# Minibinder variants against an Actinomycetes GNAT family N-acetyltransferase

The binder covered an exposed helix on a GNAT family N-acetyltransferase from Actinomycetes, along with a neighbouring loop and the aromatic side chains between them. Charged residues, many of them acidic, bordered this patch. All structures here were computed, and all effects on binding were predicted from them rather than measured.

Target sequence, possibly one domain of the protein: MTVSLAPMPASALAAWVRVQRAAYISDRMRAGDDEAAATRTADASYETYFPDGSPAAGHDVLSVLDGGRPVGSLWLGPHPSDLDGVWWVWDVQIDAAERGRGLGRAAMLLAESHVRSRGGSALALNVFGFNTPARALYASLGYEPTALQLRKPL

Starting 88-residue minibinder: GKEERLKWKKRVKKNIKKFKKSKKMTKKDRKKFERSYRKAVSVLELLKDIEENPDKDEGPEEYIIAIKAILRLLKKQERLLEKAKKRN

This is the structural model for those sequences.
Amino acid sequence: MTVSLAPMPASALAAWVRVQRAAYISDRMRAGDDEAAATRTADASYETYFPDGSPAAGHDVLSVLDGGRPVGSLWLGPHPSDLDGVWWVWDVQIDAAERGRGLGRAAMLLAESHVRSRGGSALALNVFGFNTPARALYASLGYEPTALQLRKPL
Amino acid sequence: GKEERLKWKKRVKKNIKKFKKSKKMTKKDRKKFERSYRKAVSVLELLKDIEENPDKDEGPEEYIIAIKAILRLLKKQERLLEKAKKRN
Repeated sequence: MTVSLAPMPASALAAWVRVQRAAYISDRMRAGDDEAAATRTADASYETYFPDGSPAAGHDVLSVLDGGRPVGSLWLGPHPSDLDGVWWVWDVQIDAAERGRGLGRAAMLLAESHVRSRGGSALALNVFGFNTPARALYASLGYEPTALQLRKPL
Repeated sequence: GKEERLKWKKRVKKNIKKFKKSKKMTKKDRKKFERSYRKAVSVLELLKDIEENPDKDEGPEEYIIAIKAILRLLKKQERLLEKAKKRN
């Protein structure tokens, strides 16, 4: 297993954006939004970060490769509030057929190296509470909560 | 905050009014404007929802992202209107 990152080809980007936007809407609905609210949030995010279909300045959309074969994607960029030196994992995905092989861990370690080599001092992210495998992975890599959003149905 | 959102809403309304008077915009640019307008209305509604529901725990990142979005959409609308004006 030889995991690497490469810029996502421009020819793949439009399709990737459509798929990732749909997945983000689904995740927000799973976290409690109705579809209209989730769509409004996705509209704001994807308009901000993919103006005219290309990544905004400072945003890197990368293919995760295993021996040169695409097995996932990684979207890195500035912290949403532009905190100095803090990068953000906007998305990380391993193709469903490729999961369970340690590729998610490898991708995150490569993301950290990518950020470090570009002068970043921290890498941060948000993870939905329902995503138990991702939360376990991030904890094992040393990520610690900075805030928690909690809800109790009454 | 609310004061800023209302100023942006006024700009969106002003831009759609100018759009409706424009005779020189290409069919492609008209479609771009219309998409930008629909998204701007959507984002203004999101900003209002966040402002009115501060206990929702959406996080400050979502509000900042929406602000960036509306500013980009306004800029796009105004560039398309300026482009059409120069064709005169």

The binder's helix 2 lay along target R40, D43, A44 and E47, while its helix 3 reached target T48, Y49, W90 and the P80 loop. Each step was compared with the baseline, the best design up to that point, and swaps were carried forward only where stated.

## Step 1: E61->V

Applied to the starting binder, E61->V was predicted to be neutral for binding. Glutamate at this helix 3 position rested against target P80, and valine did the same, suggesting that the contact needed no charge.

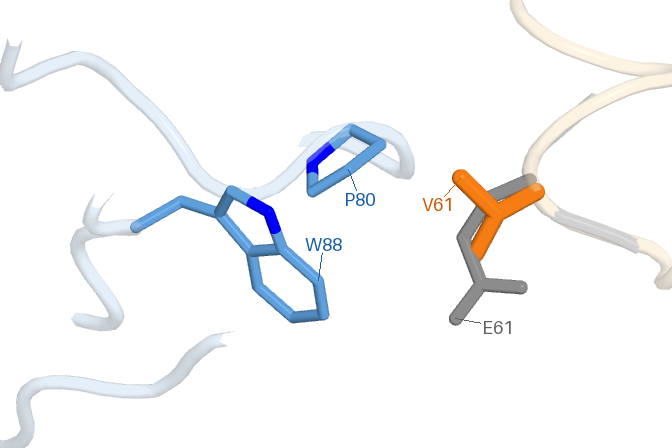
E61->V beside target P80 and W88, with the old side chain gray, the new one orange and target residues blue. Each close-up shows one of several predicted models, with close polar atoms joined by dashes; some don't hold up in repeat predictions, and the text doesn't count them.

## Step 2: S42->E

When introduced into helix 2, S42->E greatly impaired predicted binding. Serine had hydrogen-bonded to target D43, whereas the glutamate variant could not be placed reliably on the target. A longer, negative side chain beside an aspartate may have brought both crowding and repulsion.

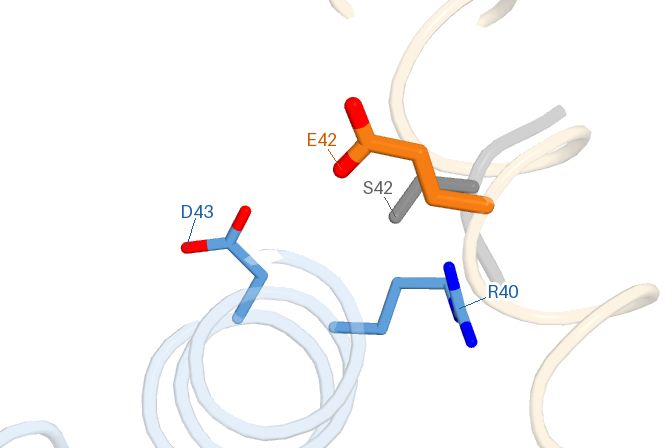
S42->E with target R40 and D43.

## Step 3: K39->V

In the K39->V variant, the modelled interaction was strengthened, and this became the baseline. The helix 2 lysine had formed a salt bridge with target E47, and valine lay against that residue instead. Exposed salt bridges often contribute little because water competes for both charges, so a compact nonpolar contact may have been worth more.

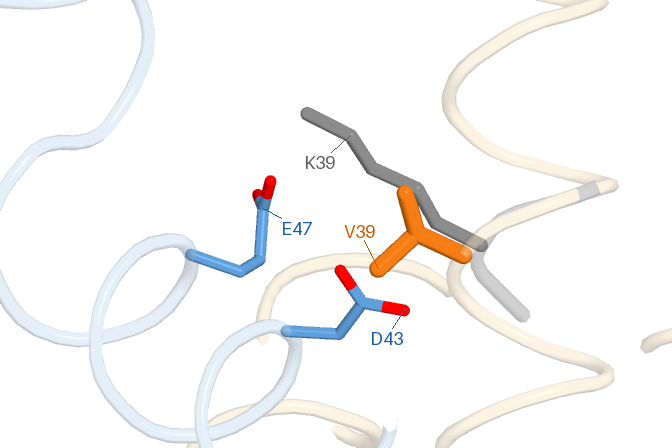
K39->V with target D43 and E47.

## Step 4: I64->V

I64->V was expected to leave the binder holding the target about as tightly. Isoleucine on helix 3 had leaned on target S81, while the shorter valine only grazed target P80. The original contact apparently mattered little.

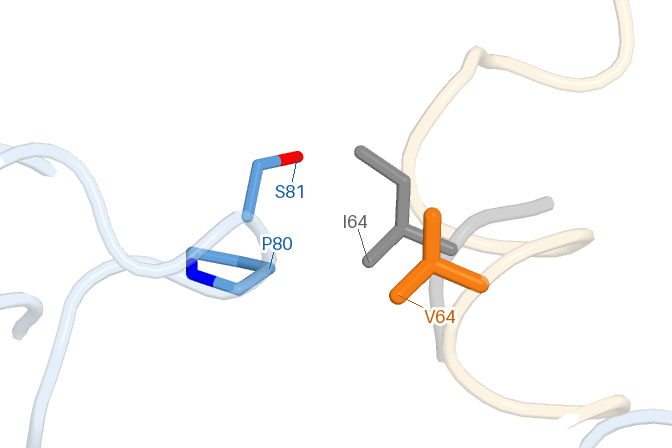
I64->V near target P80 and S81.

## Step 5: S42->R + E58->F

S42->R + E58->F seemed, in the prediction, to hurt binding. Arginine replaced serine's hydrogen bond to target D43 with a salt bridge. In the binder's loop before helix 3, phenylalanine gave up glutamate's salt bridge to target R28 and scarcely reached target Q149, although binder D57 gained a bridge to target R151. Either added bulk or the lost charge pair could have been responsible.

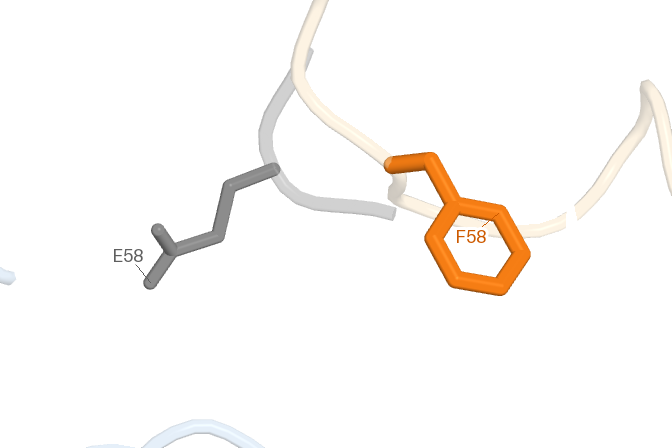
E58->F, with the old binder laid onto the new pose and no target residue close enough to draw.

## Step 6: D57->F + I65->L

The binder was altered by D57->F + I65->L, and its predicted grip loosened greatly. Loop position 57 lost its backbone hydrogen bond to target Q149. On helix 3, leucine stayed against target A44, S45 and Y49 but lacked isoleucine's contacts with P80 and W90. Binder E58, E61 and I64 also lost their partners, suggesting a wider disturbance that could not be assigned to one swap.

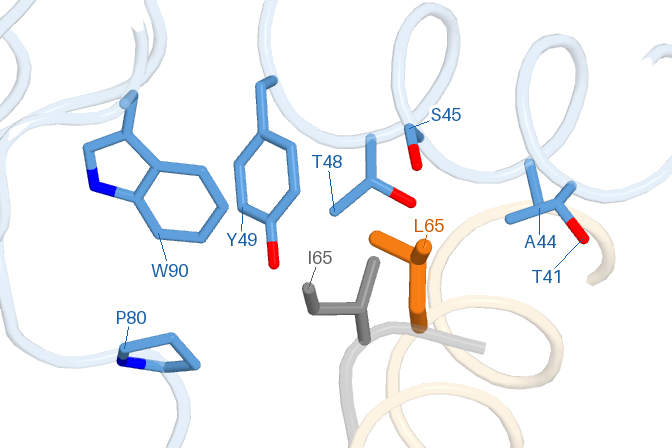
I65->L among target T41, A44, S45, T48, Y49, P80 and W90.

## Step 7: T26->S

Applied to the baseline, T26->S was predicted to be neutral. Neither side chain at this binder loop position made a lasting contact with the target, which fit the result.

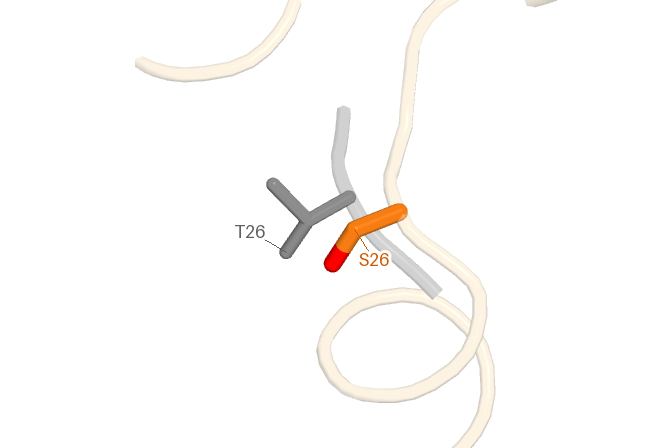
T26->S, with no target residue near enough to draw.

## Step 8: D57->G + E62->Q

When introduced together, D57->G + E62->Q improved computed binding, and both joined the baseline. Glycine kept the backbone hydrogen bond to target Q149. On helix 3, glutamine settled against target T41, where glutamate had paired with target R28. Shedding two negative charges near an acidic surface may have helped, but neither swap was tested alone.

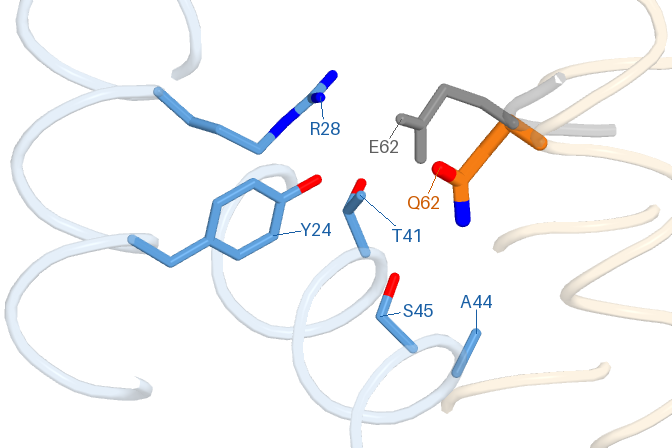
E62->Q with target Y24, R28, T41, A44 and S45.

## Step 9: E58->Y + G59->T

In the E58->Y + G59->T variant, the predicted interaction was preserved, and the baseline stood. Binder E58 had been paired with target R28 but also close to the like charge of target D33. Tyrosine exchanged both for a backbone hydrogen bond to target Q149, which the new loop threonine just brushed. Gains and losses may have cancelled.

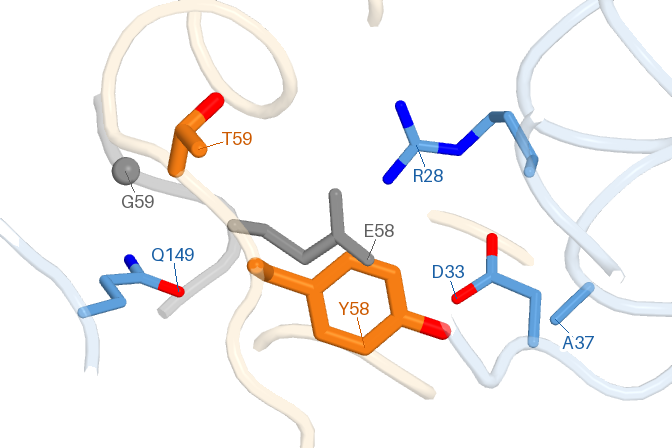
E58->Y + G59->T near target R28, D33, A37 and Q149.

## Step 10: E58->Y + E61->Y

E58->Y + E61->Y was expected to leave the binder holding the target more tightly, and both swaps were carried forward. Binder Y58 again made a backbone hydrogen bond to target Q149. Where binder E61 had met only target P80, tyrosine hydrogen-bonded to target H79 and nestled against H79, P80, S81 and W88. This broad ring contact was a plausible source of the gain, though it was not isolated.

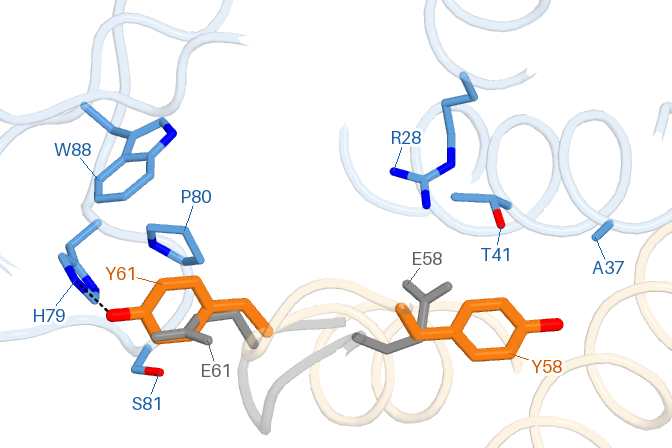
E58->Y + E61->Y with target R28, A37, T41, H79, P80, S81 and W88.

## Step 11: E45->Y + I65->A

E45->Y + I65->A seemed to hurt modelled binding. On helix 2, tyrosine lay against target R40 as glutamate had. Alanine retained the backbone hydrogen bond to target T48 but lost isoleucine's contacts with target S45, Y49 and W90. It probably left the centre of the interface underfilled, although the tyrosine may have shared the cost.

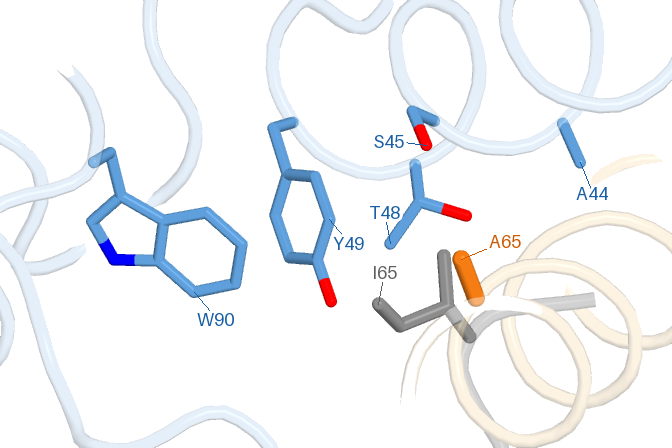
I65->A among target A44, S45, T48, Y49 and W90.

## Step 12: K68->F + R72->N

Helix 3 was altered by K68->F + R72->N, and the binder's computed grip loosened sharply. Lysine had made a salt bridge with target D82 and a hydrogen bond to the backbone of target P80. Phenylalanine could supply neither and kept only the contact with target T48. Asparagine merely skimmed target E47, T48 and P51, whereas arginine had rested on P51. Losing lysine's polar bonds likely explained part of the drop.

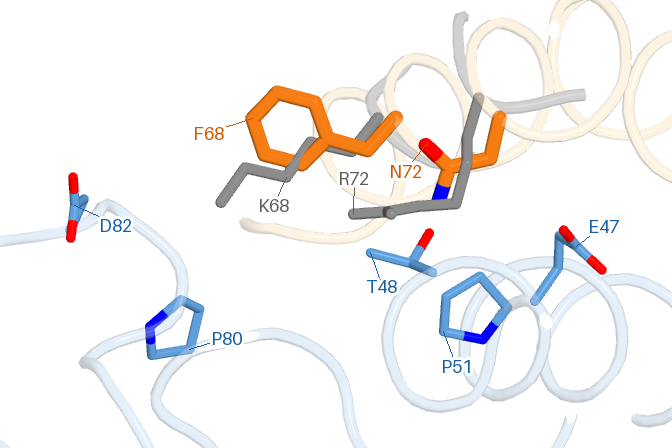
K68->F + R72->N with target E47, T48, P51, P80 and D82.

## Step 13: S42->K + Y61->N

Applied to the baseline, S42->K + Y61->N was predicted to be highly detrimental. Lysine reached target R40 and replaced serine's hydrogen bond to target D43 with a salt bridge. Asparagine kept only target P80 from tyrosine's partners. Removing the ring and enlarging binder position 42 may both have contributed.

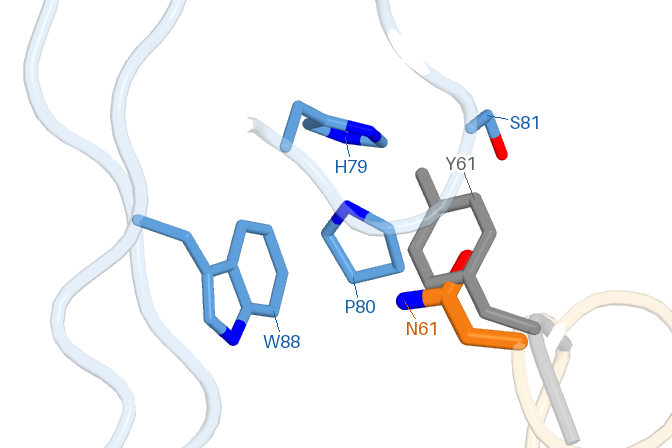
Y61->N beside target H79, P80, S81 and W88.

## Step 14: I65->E + K76->H

When introduced into helix 3, I65->E + K76->H severely impaired predicted binding. Glutamate hydrogen-bonded to target S45 but lost target W90, placing a charge where a hydrophobic side chain had fitted. Histidine found no stable partner, whereas lysine had bridged to target E47 and D52. Either change could plausibly have been costly.

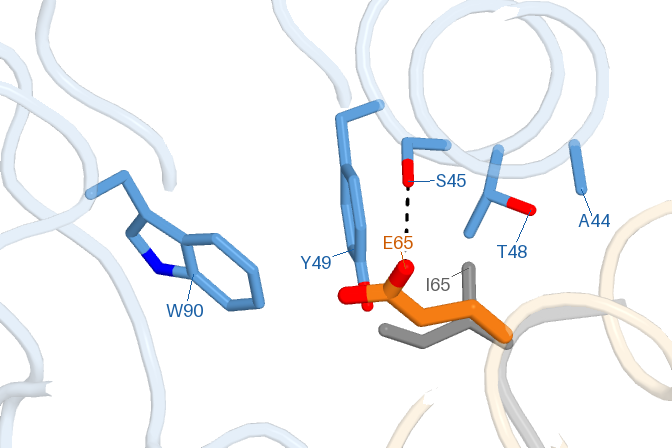
I65->E among target A44, S45, T48, Y49 and W90.

## Step 15: S42->H

In the S42->H variant, the modelled interaction was weakened. Histidine still hydrogen-bonded to target D43 and also touched target R40, but binder I65 and A69 lost contact with target S45 and E47, respectively. The larger side chain may have shifted how helix 3 was seated.

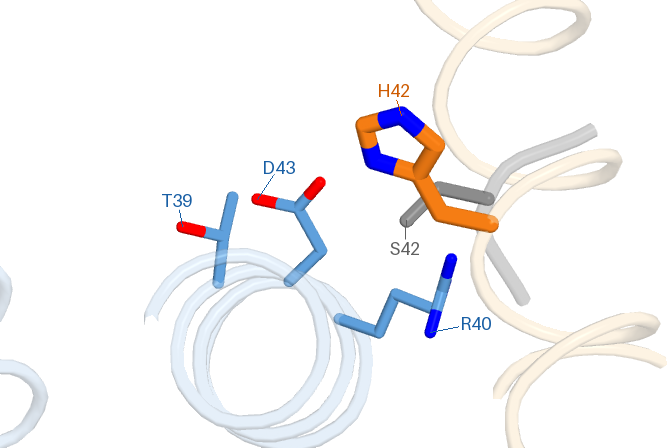
S42->H with target T39, R40 and D43.

## Step 16: E45->W

E45->W was expected to leave the binder holding the target far less tightly. Both side chains lay against target R40, and elsewhere contacts were gained as well as lost, so they did not explain the large drop. Glutamate's charge may have suited the arginine better than a bulky neutral ring.

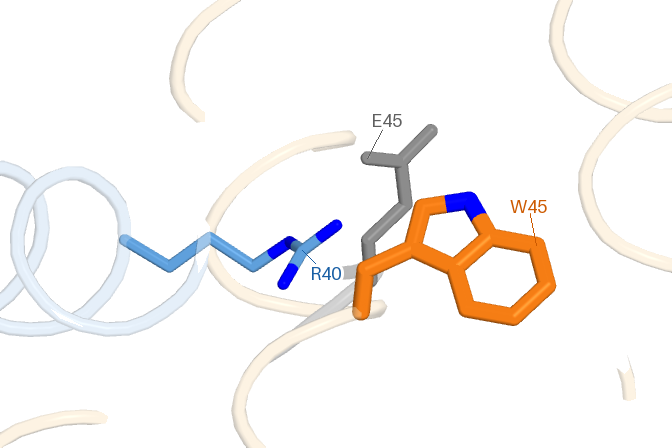
E45->W beside target R40.

## Step 17: S42->R + Y58->F

S42->R + Y58->F seemed to hurt predicted binding. Phenylalanine preserved the backbone hydrogen bond to target Q149. Arginine paired with target D43 and touched target R40, while binder E45 lost that R40 contact and binder A69 parted from target E47. Crowding at binder position 42 would fit this result and every other replacement of the serine.

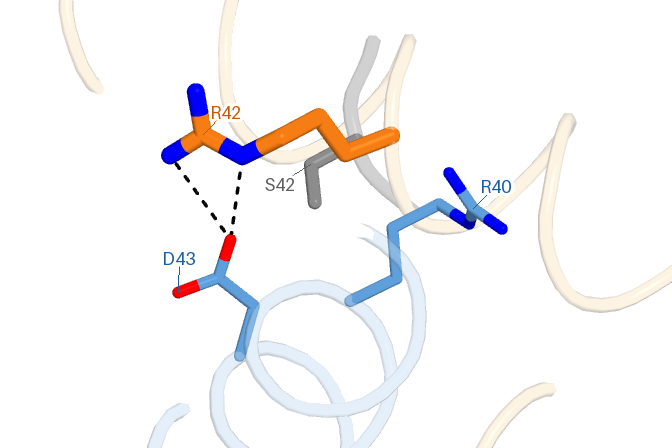
S42->R with target R40 and D43.

## The resulting design

The best design came from step 10 and carried K39->V + D57->G + E58->Y + E61->Y + E62->Q. It was predicted to bind far better than the start, with a confidently modelled interface.

Final sequence: GKEERLKWKKRVKKNIKKFKKSKKMTKKDRKKFERSYRVAVSVLELLKDIEENPDKGYGPYQYIIAIKAILRLLKKQERLLEKAKKRN

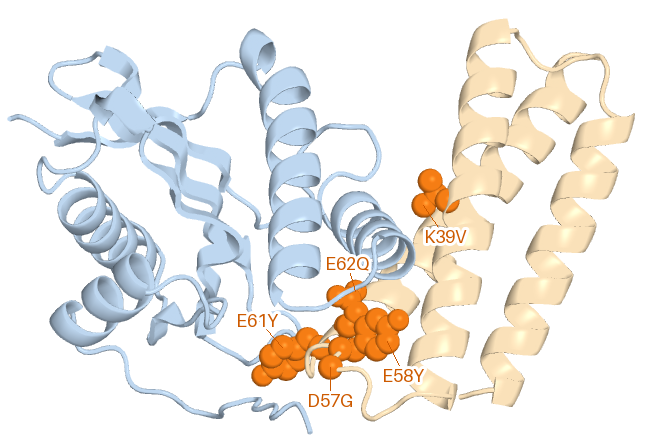
The final complex, with the target pale blue, the binder pale orange and side chains that differ from the start as orange spheres.

## What this target wants from a binder

The predictions favored an interface centred on the binder's helix 3. Isoleucine at position 65 filled the space by target S45, Y49 and W90, and tyrosine at 61 covered target H79, P80, S81 and W88. Lysines at binder positions 68 and 76 met the target's acidic D82, E47 and D52. Much of this evidence came from paired swaps, so individual contributions remained uncertain.

On helix 2, the predictions favored valine over lysine at 39, a small hydrogen-bonding serine at 42 and glutamate at 45. The best design also had uncharged residues at binder positions 57, 58 and 62, while positions 26 and 64 tolerated conservative swaps.

The binder changes to avoid, by these predictions, were larger residues at 42, even those offering a salt bridge, and aromatic rings at 45. Designs also fared worse with leucine, alanine or glutamate at 65, with asparagine replacing tyrosine at 61, or without the lysine at 68 or 76.